Biochemist: The target is the bacterial pEK499-p136 HEPN domain-containing protein: MGATVGEINRNDYTTELGEFLLVFNATENLLNDIVSHLLERLHKKDRYPEDMFDRRLWILELICEAFKPMHAPDFEKLRELNRTRNELAHGHMRTNPNTGEVDIVKAKDCSWGKGRKITPDRIRIASSLAKACYKDLDAMTPYIWFAHTPPKVVW

The starting minibinder is: LKFETNAELYNQALKEGVQPDLWKRLDGRWVLKVSNDGKEETYVSDDPDELVAIGLEKMVEIMERKRQ

Modelled complex:
């Protein structure tokens, strides 16, 4: 019934997860810089600069809705990125006692076969999403950083 | 000078005192001003994307000039 644990390449998992986290952290840092910059221009103290990604994203979305910038990021892709990071960050590695397979499952999923299998290929796809999100955020920055005076329509 | 991201470009420009300023006039046309050391260059366009591209280019040009 089982496959050997030796057929699972732990180094490929570790390499891909490390790459994803580096790209995700770069994307999160850019999001935080954008939010902090915009709050400063609104004369608002950035009270929670280390807050969760989804809270910082929600702030950016509110600002974009209020000011209607010419270039806004794809918020659904950014939310998908955050969900993916949470799955990868909160999963734990376990060995299936019946098959010998190694997978990464959510902490509360104790039943074998109910967890979502996270493969190196899935992690590579997540890294591509993180890179695309970074580029999307970066593309909006000149429209924010160049515009030192907010539009009068909403002030 | 080569920058991989707009964030890198902008941060370096700030360090060197190169400042862009982009706004929309009441007539609906856009204005970009790029300033450095009291010198200013002004561009006007109906297309703000054109002005953003000009601004990114001019900031690099000014920083390259300072290194000569």
């Amino acid at each position: 019934m089982g496959a050997t644990v030796g057929e699972i390449n732990r180094n490929d998992y570790t390499t891909e997860l490390g790459e994803f986290l580096l790209v995700f952290n770069a994307t999160e840092n850019l999001l935080n810089d954008i939010v902090s910059h915009l709050l400063e221009r609104l004369h608002k103290k950035d009270r929670y600069p280390e807050d969760m990604f989804d809270r910082r994203l929600w702030i950016l979305e509110l600002i974009c809705e209020a000011f209607k910038p010419m270039h806004a990021p794809d918020f659904e892709k950014l939310r998908e990125l955050n969900r993916t990071r949470n799955e990868l960050a909160h999963g734990h590695m376990r060995t299936n006692p019946n098959t010998g397979e190694v997978d990464i499952v959510k902490a509360k999923d104790c039943s074998w076969g109910k967890g979502r299998k996270i493969t190196p290929d899935r992690i590579r796809i997540a890294s591509s999403l993180a890179k695309a999100c970074y580029k999307d955020l970066d593309a909006m920055t000149p429209y924010i950083w160049f515009a030192h005076t907010p539009p009068k329509v909403v002030w | 000078l080569k920058f991989e991201t707009n964030a890198e470009l902008y941060n370096q420009a700030l360090k060197e005192g190169v400042q862009p300023d982009l706004w929309k006039r009441l007539d609906g046309r856009w204005v970009l001003k790029v300033s450095n050391d009291g010198k200013e260059e002004t561009y006007v366009s109906d297309d703000p994307d054109e002005l953003v591209a000009i601004g990114l280019e001019k900031m690099v040009e000014i920083m390259e000039r300072k290194r000569q």

Structural biologist: Every structure and binding outcome here is computed rather than measured.

Biochemist: What does the binder substitution L56H do to binding?

Structural biologist: It weakens predicted binding. L56, in helix 2, rests against the target's P142 and F146, and with histidine the binder cannot be placed reliably. A polar ring probably suits that nonpolar patch poorly.

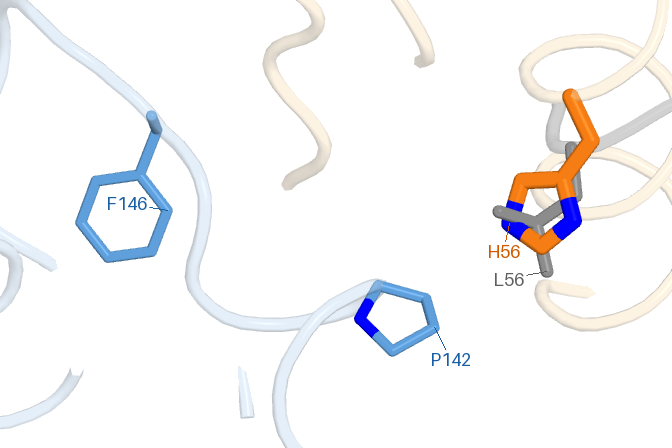
L56H, with the old side chain gray, the new one orange, and target residues P142 and F146 blue. Only one of the repeated predictions is pictured each time, with dashes for its possible hydrogen bonds; only those that persist from model to model count as bonds in the text.

Biochemist: What would you expect N6A to do, if anything?

Structural biologist: Probably weaken binding. N6, in helix 1, touches target P142 and hydrogen-bonds to target D138 through both its backbone and its side chain. The alanine variant has no dependable binding mode, perhaps because it lacks the side-chain amide.

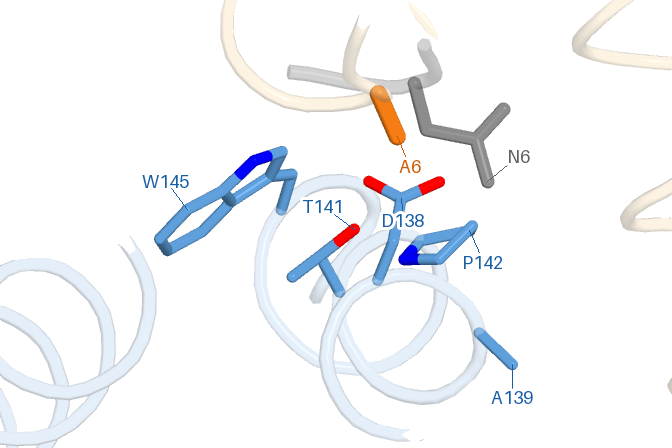
N6A beside target D138 and P142.

Biochemist: Does G55Y favour binding or disfavour it?

Structural biologist: It strongly disfavours it in the prediction. G55, in helix 2, only grazes target F146, and tyrosine leaves the docking uncertain. There may be no room for a large ring.

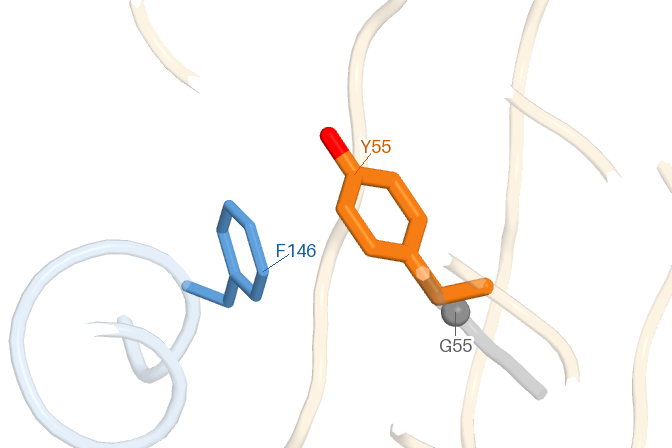
G55Y near target F146.

Biochemist: Can you tell me whether P48Q improves or worsens binding?

Structural biologist: It improves modelled binding, so this variant becomes the baseline that we build on and compare against. Proline at this helix 2 position touches target M70, whereas glutamine lies against target Y143. A flexible, polar side chain may suit this spot better.

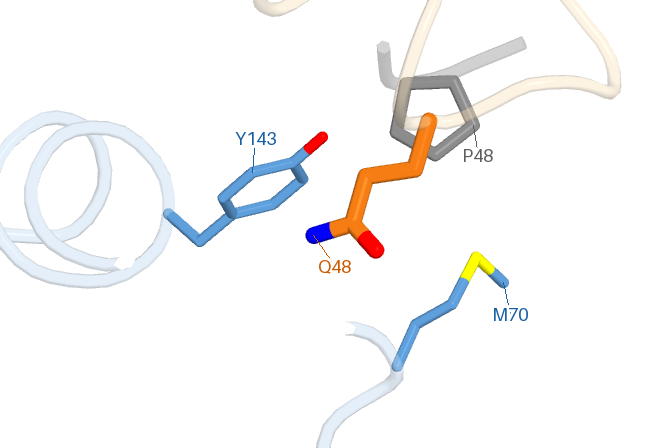
P48Q with target M70 and Y143.

Biochemist: What does A7Y do to binding?

Structural biologist: Nothing notable; predicted binding holds steady, and A7 stays. In helix 1, alanine touches target W145 and bonds through its backbone to target D138. Tyrosine keeps both and adds a hydrogen bond to target D33, so the contacts don't explain the lack of gain.

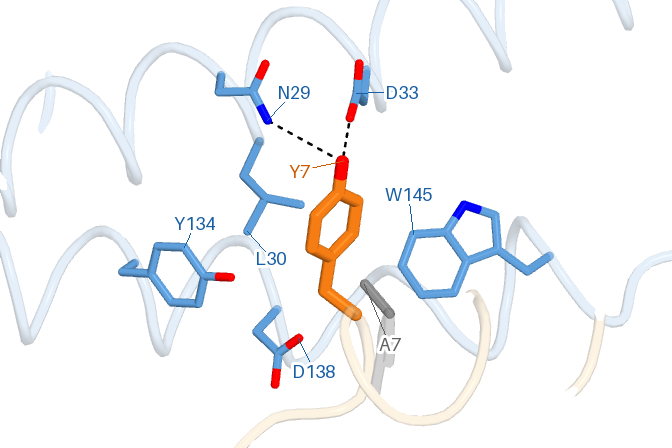
A7Y among target D33, D138 and W145.

Biochemist: What would you expect from D21K?

Structural biologist: Probably no change, so D21 stays. In the baseline, this strand 1 aspartate only brushes target F146 and T149, while lysine leans on target H148. Charge here seems to matter little in this design.

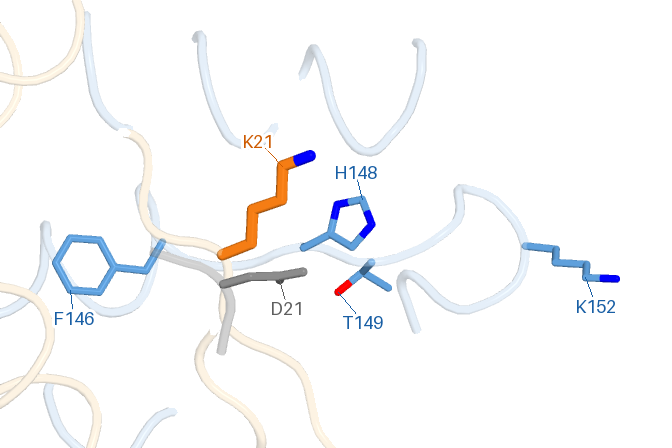
D21K near target F146, H148 and T149.

Biochemist: Is P20W favourable or unfavourable?

Structural biologist: Very unfavourable for predicted binding. P20, in strand 1, sits against target F146, and no trustworthy complex emerges with tryptophan. Proline's compact shape or rigid backbone may be needed here.

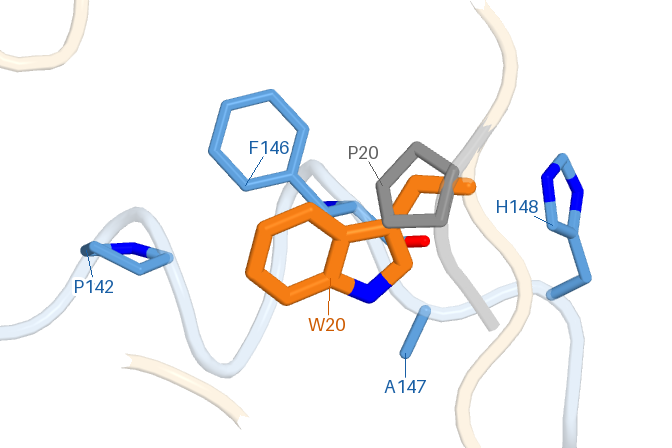
P20W beside target F146 and H148.

Biochemist: Does N6Y improve or worsen binding?

Structural biologist: It is predicted to worsen it. Tyrosine keeps the binder's backbone bond to target D138, still touches P142 and reaches A139, but asparagine's side-chain bond to the D138 backbone is gone. Extra surface apparently doesn't make up for the small amide.

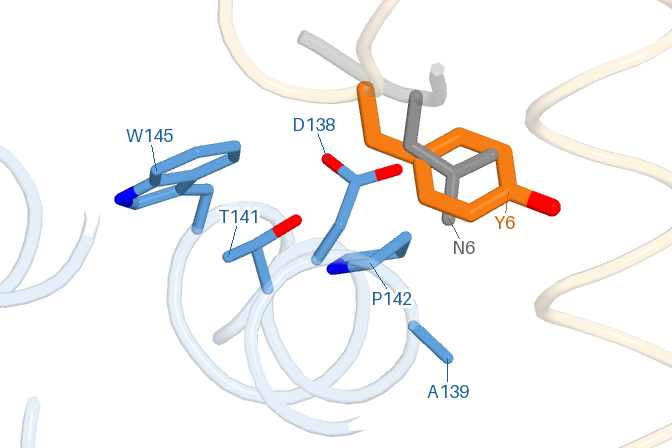
N6Y with target D138, A139 and P142.

Biochemist: How does M59V affect binding?

Structural biologist: It weakens computed binding. M59 reaches from helix 2 to target F146, whereas valine, probably too short, makes no consistent target contact. The binder shifts, its Q48 meeting target M70 and its Y10 losing a hydrogen bond to the backbone of target W145.

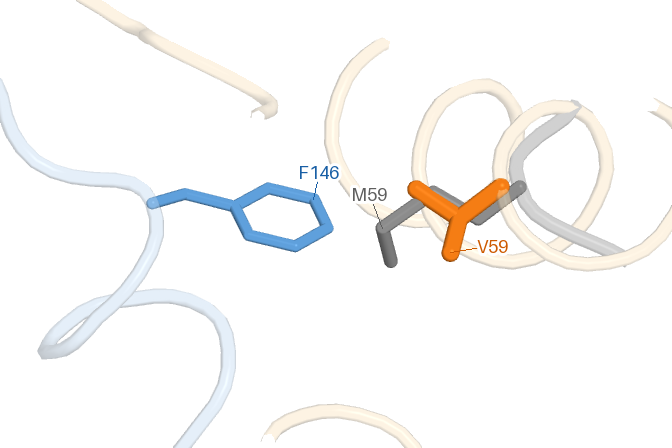
M59V near target F146.

Biochemist: What would you expect Y10F to do?

Structural biologist: Probably weaken binding. In helix 1, phenylalanine still touches target W145 and adds F146, but has no hydroxyl to bond with the W145 backbone. Binder N11, L14 and P20 gain contacts with target H37, E40 and R41, respectively, without compensating. An aromatic ring here may need that hydroxyl to anchor it.

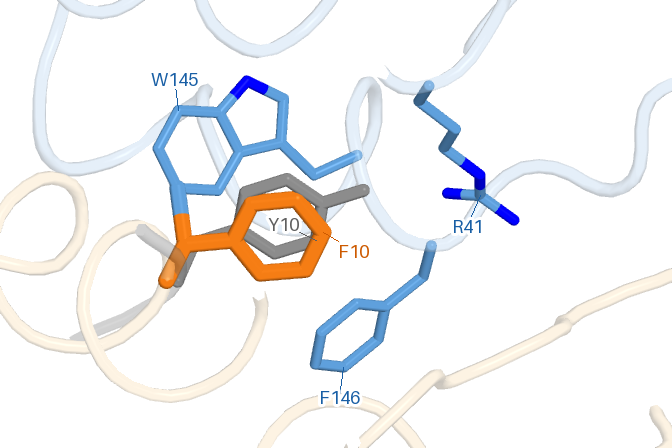
Y10F with target R41, W145 and F146, the old binder laid onto the new pose.

Biochemist: Does L22H favour binding or disfavour it?

Structural biologist: It heavily disfavours modelled binding. L22, in strand 1, pairs its backbone with that of target F146 and also presses against that residue. With histidine, the binder's placement becomes unreliable, suggesting that the pairing needs a nonpolar side chain alongside it.

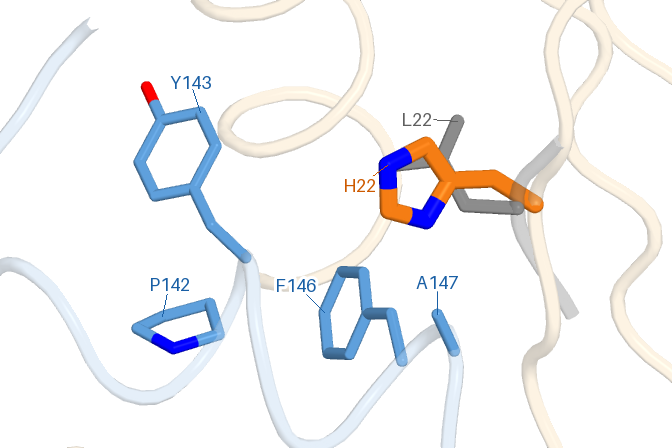
L22H near target Y143 and F146, the variant laid onto the earlier pose.

Biochemist: Can you tell me whether P20F improves or worsens binding?

Structural biologist: It worsens it in the prediction. Phenylalanine touches target F146 as proline does, but binder V52 loses its own contact with F146. The bigger ring may disturb the packing around that residue.

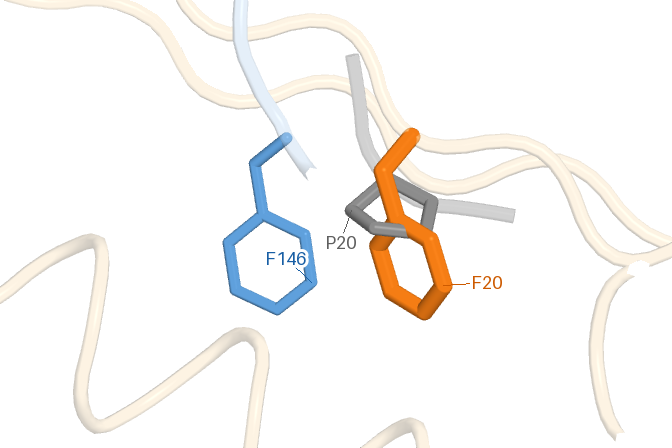
P20F beside target F146.

Biochemist: What does Y10I do to binding?

Structural biologist: It strengthens predicted binding, making P48Q+Y10I the baseline. Isoleucine gives up the hydrogen bond to target W145 but nestles among T141, P142, W145 and F146, while binder A7 loses touch with W145. Its branched, nonpolar shape seems to fit this patch better than a ring.

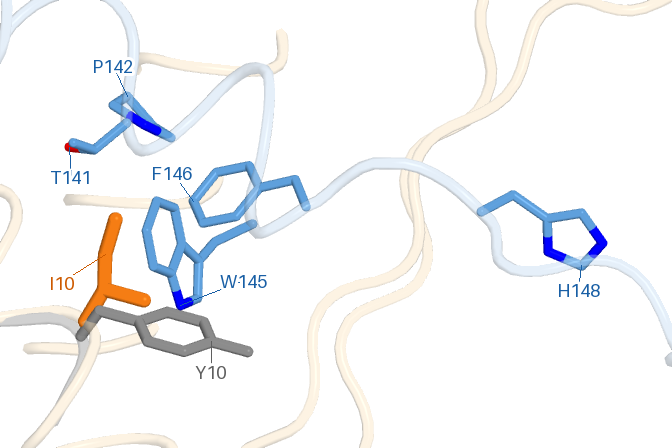
Y10I among target T141, P142, W145 and F146.

Biochemist: What effect, if any, would you expect from D21A?

Structural biologist: Probably weaker binding. In the current baseline, D21 hydrogen-bonds to target H148. Alanine still touches H148 but cannot make that bond, which may explain the drop. Binder W23 also loses target H148, and binder I10 loses target T141.

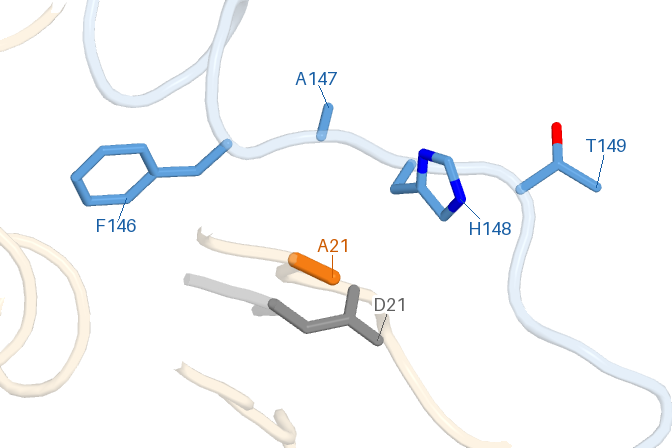
D21A with target H148 and its neighbours.

Biochemist: Does Q48L favour binding or disfavour it?

Structural biologist: It disfavours computed binding. Leucine keeps the contact with target Y143 and adds M70, and binder W30 meets target W155. Meanwhile, target H148 trades its hydrogen bonds with binder D21 and L22 for bonds with Q19 and P20, possibly a poorer arrangement.

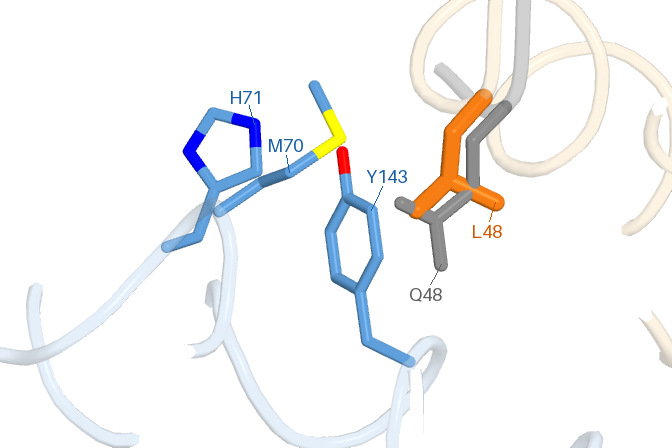
Q48L near target M70, H71 and Y143.

Biochemist: Does Q48V improve or worsen binding?

Structural biologist: It is expected to worsen it. Valine also touches target M70 and Y143, and target H148 switches partners in the same way. Binder W30 gains target V154, while binder I10 loses target T141. Proline, leucine and valine all touch M70 and all trail glutamine, so nonpolar residues here may seat the binder less well.

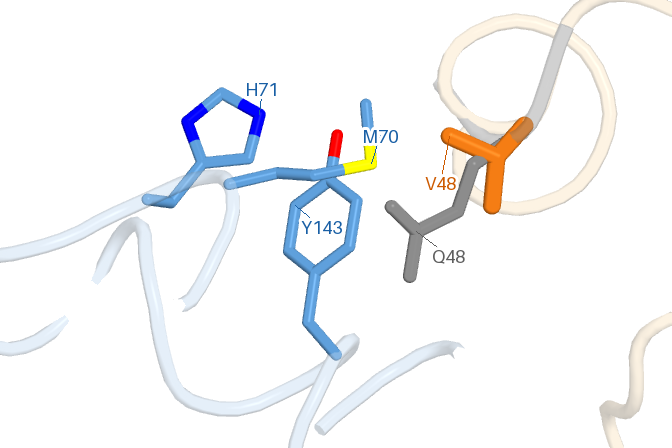
Q48V near target M70, H71 and Y143.

Biochemist: What does A7Y do on the current baseline?

Structural biologist: It strengthens predicted binding, and the baseline becomes P48Q+Y10I+A7Y. Here alanine offers only its backbone bond to target D138. Tyrosine keeps that, lies against target L30, D33, T141 and W145, and hydrogen-bonds to D33, though binder N6 loses its bond to the D138 backbone. The same substitution is neutral alongside Y10, so I10, a helical turn away, may let the ring settle better.

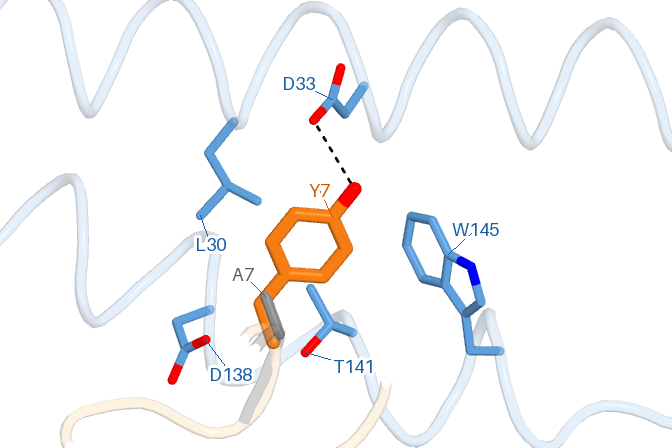
A7Y among target L30, D33, T141 and W145.

Biochemist: What would you expect I10L to do?

Structural biologist: Probably weaken binding a great deal. Leucine touches the same target residues as isoleucine, but binder Y7 loses its bond to target D33 and its contact with T141. Binder N6 regains its bond to the target D138 backbone and binder L32 meets target F146, without offsetting the loss. Where the side chain branches may govern how Y7 sits.

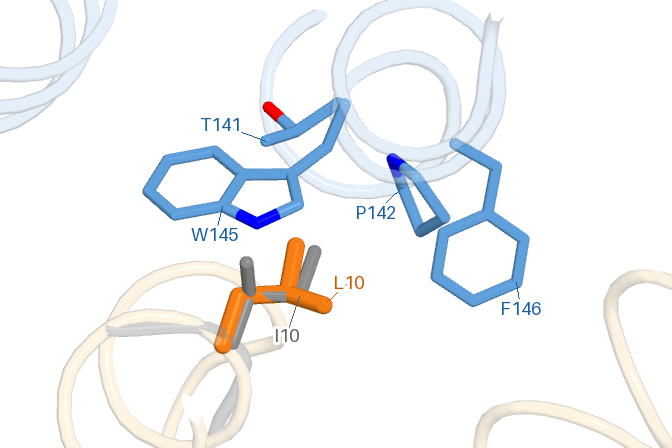
I10L with target T141, P142, W145 and F146, the old binder laid onto the new pose.

Biochemist: Does T5K favour binding or disfavour it?

Structural biologist: It sharply disfavours predicted binding. T5, in the loop before helix 1, rests on target Y134, and the lysine variant finds no convincing placement. Threonine may fit more snugly or stabilise the start of the helix; the contacts don't settle which.

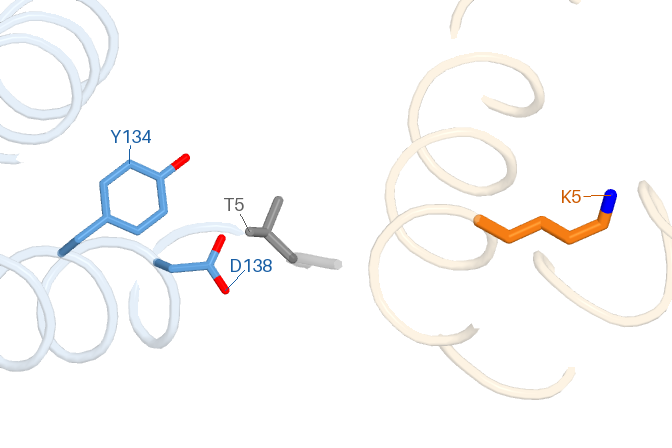
T5K near target Y134 and D138, the variant laid onto the earlier pose.

Biochemist: Which design comes out best overall?

Structural biologist: A7Y+Y10I+P48Q, which has a confidently modelled interface and far better predicted binding than the start. Its sequence is: LKFETNYELINQALKEGVQPDLWKRLDGRWVLKVSNDGKEETYVSDDQDELVAIGLEKMVEIMERKRQ

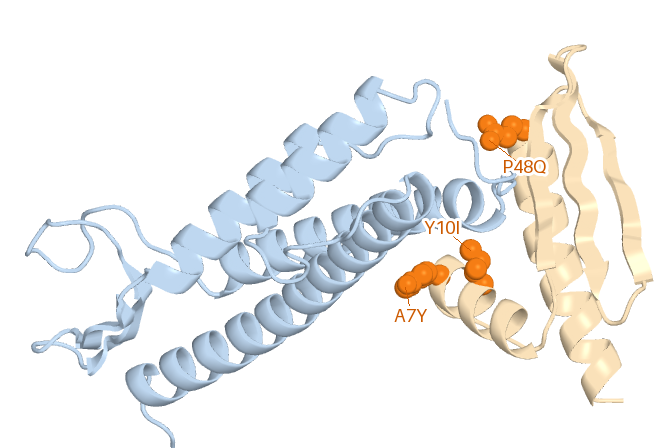
The final complex, with the target pale blue, the binder pale orange, and the side chains changed by A7Y+Y10I+P48Q as orange spheres.

Biochemist: What does this target want from a binder?

Structural biologist: The predictions favour close nonpolar cover of the target's P142, W145 and F146. On the binder, that means isoleucine specifically at position 10, together with P20, L22, V52, L56 and a long methionine at 59. With I10 present, they favour tyrosine at 7, reaching target L30 and D33.

Around that core, they favour polar binder residues: T5 against target Y134, N6 at target D138, D21 at target H148, and Q48 and D49 at target Y143. The backbone of binder L22 also pairs with target F146 and H148.

They argue against bulky rings at binder positions 6, 20 and 55, histidine at 22 or 56, lysine at 5, shortened side chains at 6, 21 or 59, nonpolar residues at 48, and phenylalanine or leucine at 10.